# Binding a strand edge and its flanking helices on pyrrolidone-carboxylate peptidase

This site on pyrrolidone-carboxylate peptidase posed a mixed chemical problem. A binder had to satisfy the backbone of an exposed strand, cover the shallow, alanine-rich helices on either side, and accommodate several acidic side chains. All structures and binding outcomes described here came from prediction rather than measurement.

Target sequence: MTRVLITGFAPFGGERVNPSWQAASLVAAEPPAGLAVTAAELPCVFGESLDALRDAIRADNPDLVLCLGQAGGRPGVTVERVGINVDDARIPDNAGGQPIDEPVVPDGPAAYFSTLPVKACVAAMREAGVPAAVSNTAGTFVCNHVAYGLGHLIATEFPHLRGGFAHVPWAPEQVPDGTAPALPPATVAHGLRALLAAAARTPAEQDLKVTEGATH

Starting minibinder, 90 residues: DDDDDDAPIRYYRLKYEEDEENGESYLVIKSAGKPKSKKQKKLTKLKAKMLYKFILGDDFDDDDDDFDDLEYYDSDDDDEDIIIFKLKKR

The predicted pose of the binder on its target:
Amino acid sequence: MTRVLITGFAPFGGERVNPSWQAASLVAAEPPAGLAVTAAELPCVFGESLDALRDAIRADNPDLVLCLGQAGGRPGVTVERVGINVDDARIPDNAGGQPIDEPVVPDGPAAYFSTLPVKACVAAMREAGVPAAVSNTAGTFVCNHVAYGLGHLIATEFPHLRGGFAHVPWAPEQVPDGTAPALPPATVAHGLRALLAAAARTPAEQDLKVTEGATH
Amino acid sequence: DDDDDDAPIRYYRLKYEEDEENGESYLVIKSAGKPKSKKQKKLTKLKAKMLYKFILGDDFDDDDDDFDDLEYYDSDDDDEDIIIFKLKKR
């Protein structure tokens, strides 16, 4: 049975909930067939989020890791192709940290690509009826910090692990007037179950060769 | 606020588990870090209760006696506590 660790973030900025943790929790409570899923709630804090991620990986010993974060304004789930070695925070994290142009890992490489089959993941979500796309930027806040840091943990500590990052949209209760895109966390979780099933059966070197490129 | 800041919960883990011997299903929530104060333990249990209600997505209200199947274990593992909810059959 394939072991999966899925993560979301604790509530940020005084919010009561975070849809990334809501979606992660729903997947863990009703995992796809053939997958054993543990969900972990990471602190929305530079440094501490990666310490917690490392601890969760060691405690659960997964084959596959999917980290989630919220990205407002995106109409679907976006599977991140890359994490970059930059912390550049417009606002403080939950512990008051606000790094500006600091590396995620001192002396680390400039970037890590996802080791998920990102094209197959997006295709599976779309087939399940959930809007999804490949994204080429996870930003430079705690989400990217975790996306890059996961790649570094895989490259240096857990070489048999595969993993990546996906952003989830607002939940509908966060946009009660309907002025921005939103998806229910249960809808997101339905798509994420399809994503995880696809990732578990698809080595990254056998990913689909279809375009998900961007011109801007 | 009179909470004990010296007893940090670093993160939570959640897993669906099934006891093969009795066929019962459980939602297991583990905290990395142990609450040291009664206030912090109460907040941890409240967080777990709210998450459980969210996951079930049902009309479950505060008067439902099945909601009181919460068990708390002091783990022998370093720095970890366990909260278990027994799931209703569906």

The binder's first strand paired with the target's, with backbone hydrogen bonds from binder Y12 to target E41 and from binder L14 to target A39. Its second helix lay against target W21, Q22, L26 and A29. Each round mutated the best binder so far, called the reference, and was compared with it.

## The paired strand and the second helix

Round 1 changed L to Y at position 14 and I to V at position 55, whose side chains had touched target A28 and A29, respectively. The variant ranked worse. Binder Y14 kept the backbone bond but met target W21 instead of A28, while binder V55 touched target S25 and A29. The ring may have fitted less well than leucine, although neither mutation was tested alone.

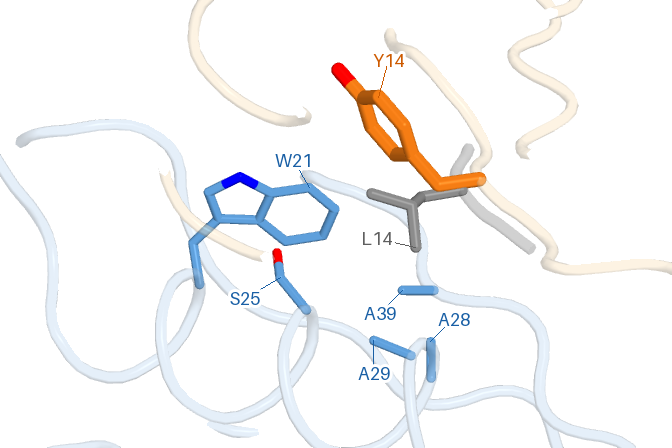
L to Y at position 14, with the old side chain in gray, the new one in orange and target W21, S25, A28, A29 and A39 in blue. Dashes in these pictures mark polar contacts in a single prediction; the text counts only contacts that most of the models share.

Round 2 combined Y to F at position 12 with L to Y at position 14, altering the residues paired with target E41 and A39. This was a far poorer predicted binder. It could not be placed reliably on the target, so no contacts were available to explain the loss.

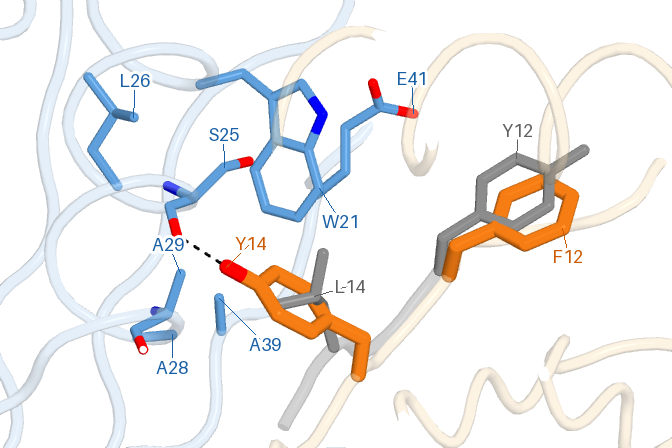
L to Y at position 14 and Y to F at position 12, with target residues including W21, A28, A39 and E41.

Round 3 introduced L to P at position 51, I to V at position 55, G to D at position 57 and D to P at position 74. Binder L51 had rested against target W21 and binder I55 against target A29; the others had no stable contact. The set was predicted to diminish binding greatly, and the binding mode became uncertain. Proline lacks a backbone amide hydrogen and may have disrupted the binder's second helix or third strand.

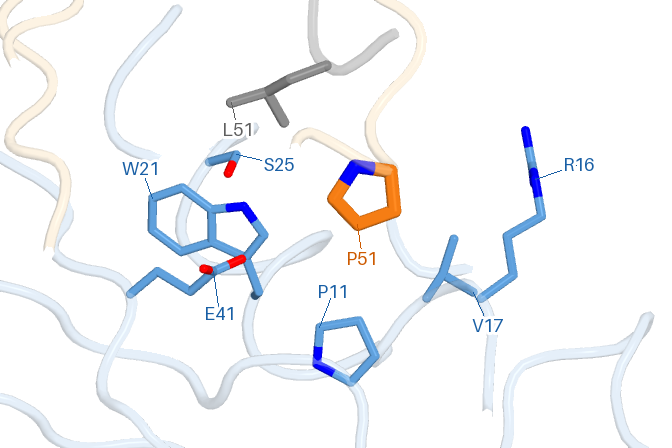
L to P at position 51, overlaid on the reference pose, with target residues including W21, S25 and E41.

Round 4 changed L to F at position 14, beside target A28, and K to Q at position 47, where lysine had formed a salt bridge with target E41. The variant was far inferior by the score and had no dependable placement. Lost charge pairing, an ill-fitting ring or both could have been responsible. The starting design remained the reference.

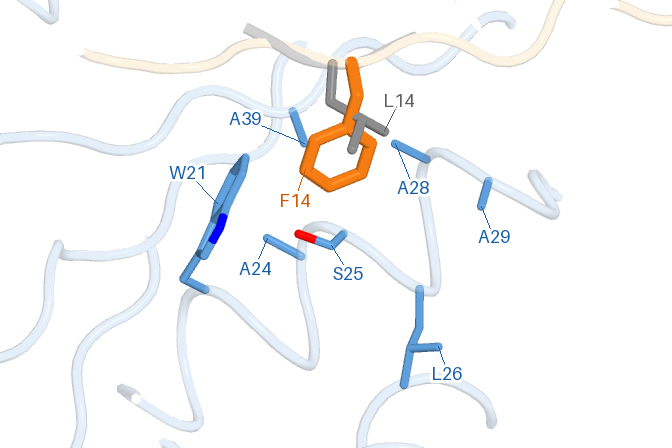
L to F at position 14, overlaid on the reference pose, with target residues including W21, A28 and A39.

## Side chains flanking the strand pair

Round 5 changed A to K at position 32, in the second strand, and L to A at position 43, in the second helix. Neither residue had touched the target consistently. The pair was predicted to boost binding, and the variant became the reference. Binder K32 formed a salt bridge with target D55, and binder L14 gained contact with target S25. Since binder A43 made no steady contact, the added charge pair was the likelier explanation, though it was not isolated.

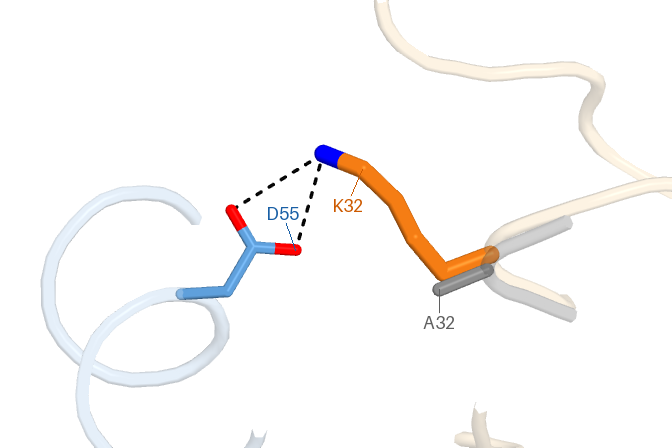
A to K at position 32, with target D55.

Round 6 made four mutations: Y to I at position 12, Y to R at position 16, L to Y at position 56 and F to I at position 60. Binder Y12 had offered only its backbone bond to target E41, binder Y16 lay against target P31 in this reference, and the other two lacked stable contacts. The variant ranked better, and all four were carried forward.

Binder I12 kept the backbone bond and added contact with target W21, while binder R16 touched target A29 and hydrogen-bonded to its backbone. Binder Y56 only grazed that alanine, and binder I60 found no partner. Isoleucine favors strands and suits a tryptophan's nonpolar face, so it and the new hydrogen bond plausibly contributed.

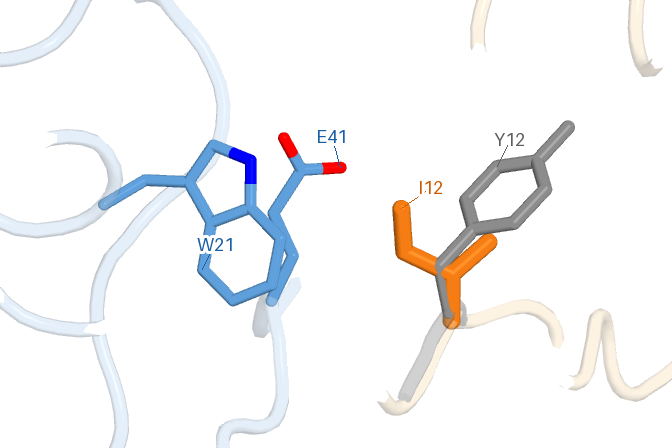
Y to I at position 12, with target W21 and E41.

Round 7 changed R to H at position 13 and I to Y at position 55. Binder R13 had lain across target A40 and A56 and formed a salt bridge with D60; binder I55 had covered target S25, L26 and A29. The result was a much poorer predicted binder. Binder H13 touched target T38 and hydrogen-bonded to D60, and binder Y55 hydrogen-bonded to target E30. However, binder Y11 lost its bond to the backbone of target A56, and binder K32 its bridge to target D55. A shorter, mostly neutral histidine probably replaced arginine poorly, though the bulky tyrosine may also have shifted the interface.

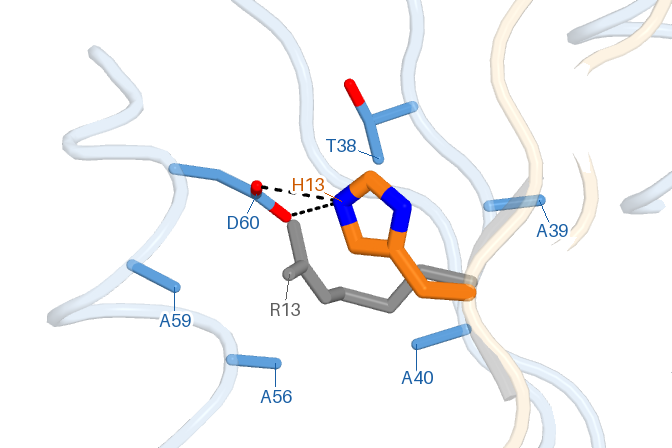
R to H at position 13, with target residues including T38, A40, A56 and D60.

Round 8 changed R to Q at position 13 and R to E at position 16, replacing the partners of target D60 and A29. These mutations were predicted to be very harmful. Binder Q13 touched only target T38, and binder E16 merely brushed target A28, P31 and V37. Binder R10 gained a salt bridge with target D55, but binder Y11 lost its hydrogen bonds to target D55 and A56. Both mutations could have mattered: glutamine has no charge to pair with aspartate, and glutamate's side chain cannot donate a hydrogen bond to a backbone carbonyl.

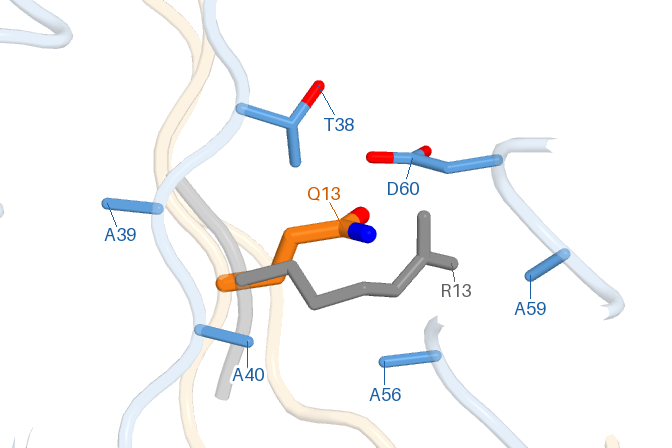
R to Q at position 13, with target residues including T38, A40, A56 and D60.

## The strand ends and loops

Round 9 changed E to V at position 18 and D to E at position 77, neither of which had a regular partner on the target. The pair was predicted to be harmless but offered no gain, and the reference was retained. The new residues also stayed clear of the target, which probably explained the result.

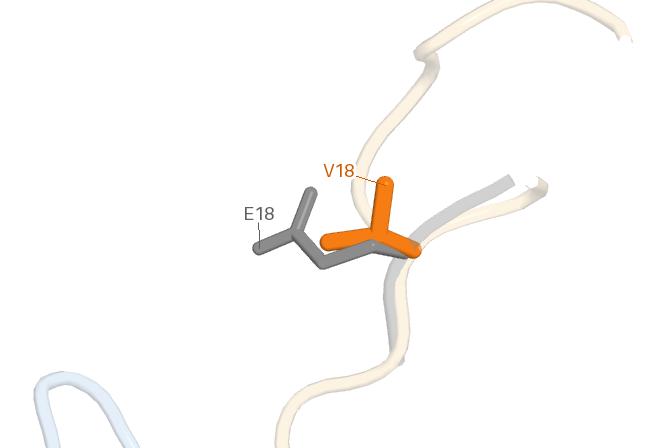
E to V at position 18, with no target residue near enough to draw.

Round 10 changed R to K at position 10, which had lightly touched target P43, and I to F at position 60, which had no lasting contact. The variant ranked about the same and was not adopted. Binder K10 kept the glancing contact, and binder F60 made none. Restoring phenylalanine without evident cost suggested that position 60 had contributed little in round 6.

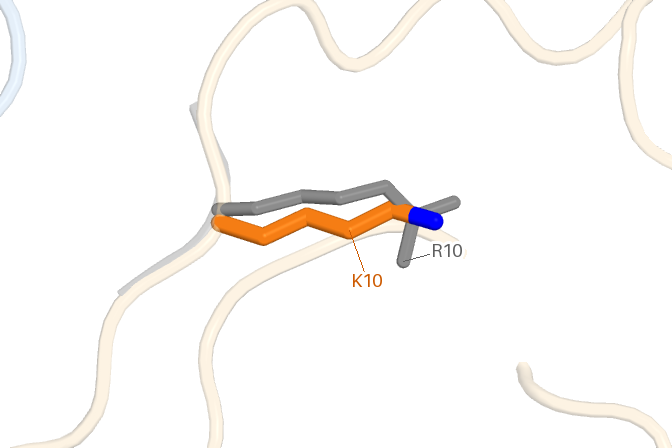
R to K at position 10, with no target residue near enough to draw.

Round 11 changed I to V at position 9 and K to R at position 36. Binder I9 had leaned on target D51, A52 and D55, whereas binder K36 had no stable partner. Predicted binding was essentially unchanged, and the reference stood. Binder V9 touched target E48 instead, and binder R36 remained unengaged, suggesting that the loop at position 9 could settle in more than one way.

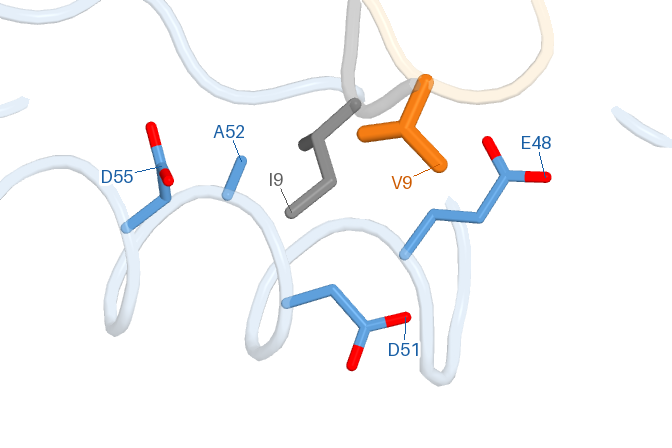
I to V at position 9, with target E48, D51, A52 and D55.

## The target's helical faces and strand edge

Round 12 changed I to K at position 12 and L to F at position 14, whose side chains had met target W21 and A28, respectively. The variant was inferior by the score. Both backbone bonds survived, binder K12 added a salt bridge with target E41, and binder F14 spread over target W21, S25, A28 and A39. Elsewhere, binder I9 lost contact with target A52, and binder R16 and L27 lost their packing against target A29. The local gains may have come at the expense of the overall fit.

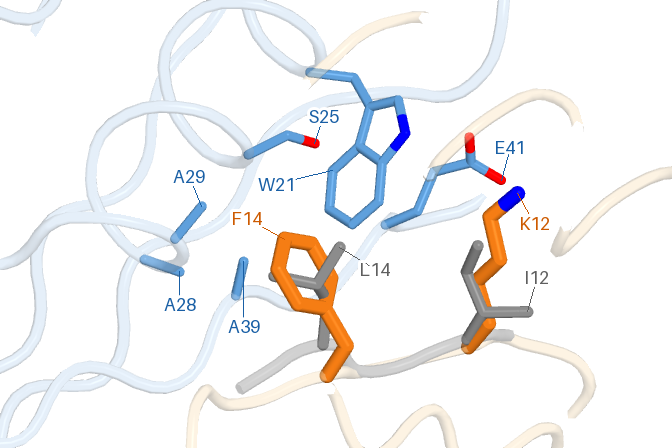
L to F at position 14 and I to K at position 12, with target residues including W21, A28, A39 and E41.

Round 13 combined L to I at position 14, R to Y at position 16, L to P at position 51 and Y to F at position 56. The old residues had contacted target A28, A29, W21 and, faintly, A29, in that order. The variant ranked far worse. Binder I14 traded target A28 for W21, S25 and A39, binder Y16 touched target A29 without a hydrogen bond, and binder F56 had no steady contact. Binder P51 still met target W21 but may have strained its own helix.

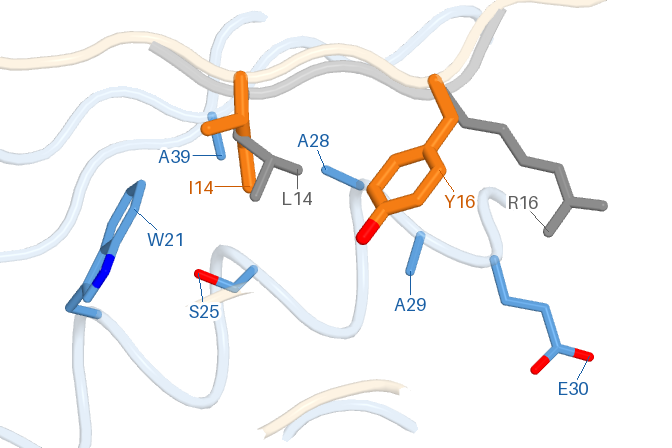
L to I at position 14 and R to Y at position 16, with target residues including W21, S25, A29 and A39.

Round 14 changed I to T at position 55, which had covered target S25, L26 and A29, and Y to W at position 56, which had grazed A29. The variant was comparable by the score and was not kept. Binder T55 lost target L26, while binder W56 reached target E30 and binder R90 formed a salt bridge with that glutamate. These changes may have offset one another.

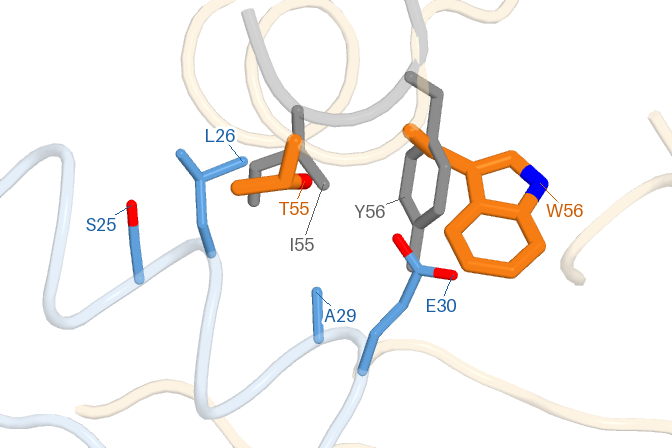
I to T at position 55 and Y to W at position 56, with target S25, L26, A29 and E30.

Round 15 introduced I to Y at position 9, Y to H at position 11, L to E at position 14 and F to T at position 54. Binder I9 and Y11 had covered the target helix around A52 and D55, binder L14 had met target A28, and binder F54 had lain on target Q22 and L26. The set was predicted to diminish binding sharply, and no reliable complex emerged. Placing polar or charged groups at several nonpolar contacts was a plausible cause.

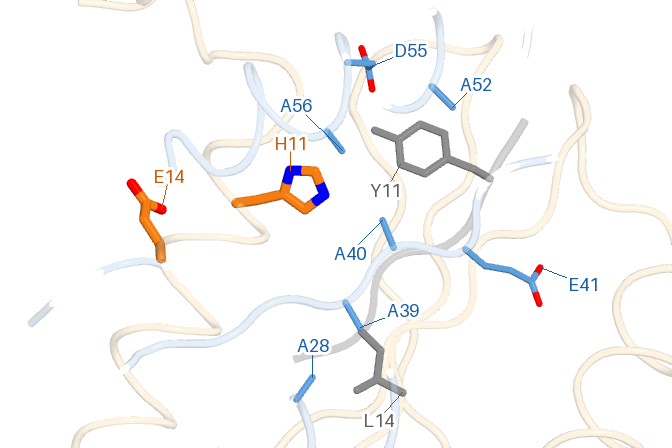
Y to H at position 11 and L to E at position 14, overlaid on the reference pose, with target residues including A28, A52, D55 and A56.

Round 16 combined L to I at position 14, R to Y at position 16, K to A at position 32 and Y to L at position 56. The old residues had engaged target A28, A29, D55 and, marginally, A29, respectively. The variant was a poorer predicted binder. Binder I14 touched target W21, S25, A28 and A39, and binder Y16 touched target A29 and P31, but binder A32 and L56 made no stable contact. Losing the hydrogen bond at position 16 and the salt bridge at position 32 may have outweighed a new bridge from binder R10 to target D55.

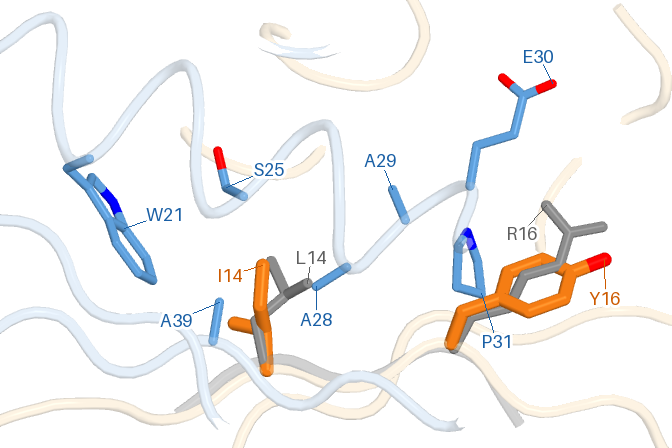
L to I at position 14 and R to Y at position 16, with target residues including W21, A28, A29 and P31.

## The whole interface

The best design came from round 6 and ranked far better than the start, with a confidently predicted interface. It carried K32 and A43 from round 5, together with I12, R16, Y56 and I60.

Final sequence: DDDDDDAPIRYIRLKREEDEENGESYLVIKSKGKPKSKKQKKATKLKAKMLYKFIYGDDIDDDDDDFDDLEYYDSDDDDEDIIIFKLKKR

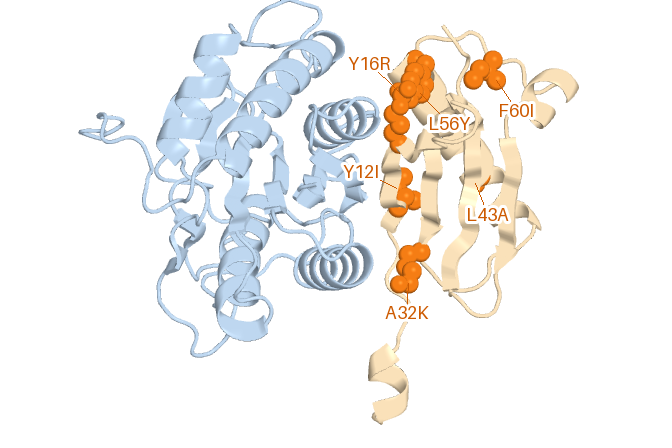
The final complex, with the target in pale blue, the binder in pale orange and side chains that differ from the start as orange spheres.

The predictions favored a binder strand paired with target E41 and A39, with aliphatic I12 and L14 facing target W21 and A28. Binder Y11 supplied a ring and hydrogen bonds at target D55 and A56, and nonpolar binder L51, F54 and I55 covered the target helix from W21 to A29. Positive side chains at binder positions 13, 32 and 47 matched target D60, D55 and E41, respectively, while binder R16 bonded to the backbone of target A29.

The predictions tolerated conservative loop mutations but disfavored designs with proline at position 51, without the positive charge at 13, 32 or 47, or with Y, F, I or E at 14, although each was tested only alongside other mutations. Overall, they favored preserving the strand pairing and its flanking charge pairs over adding contacts at position 14.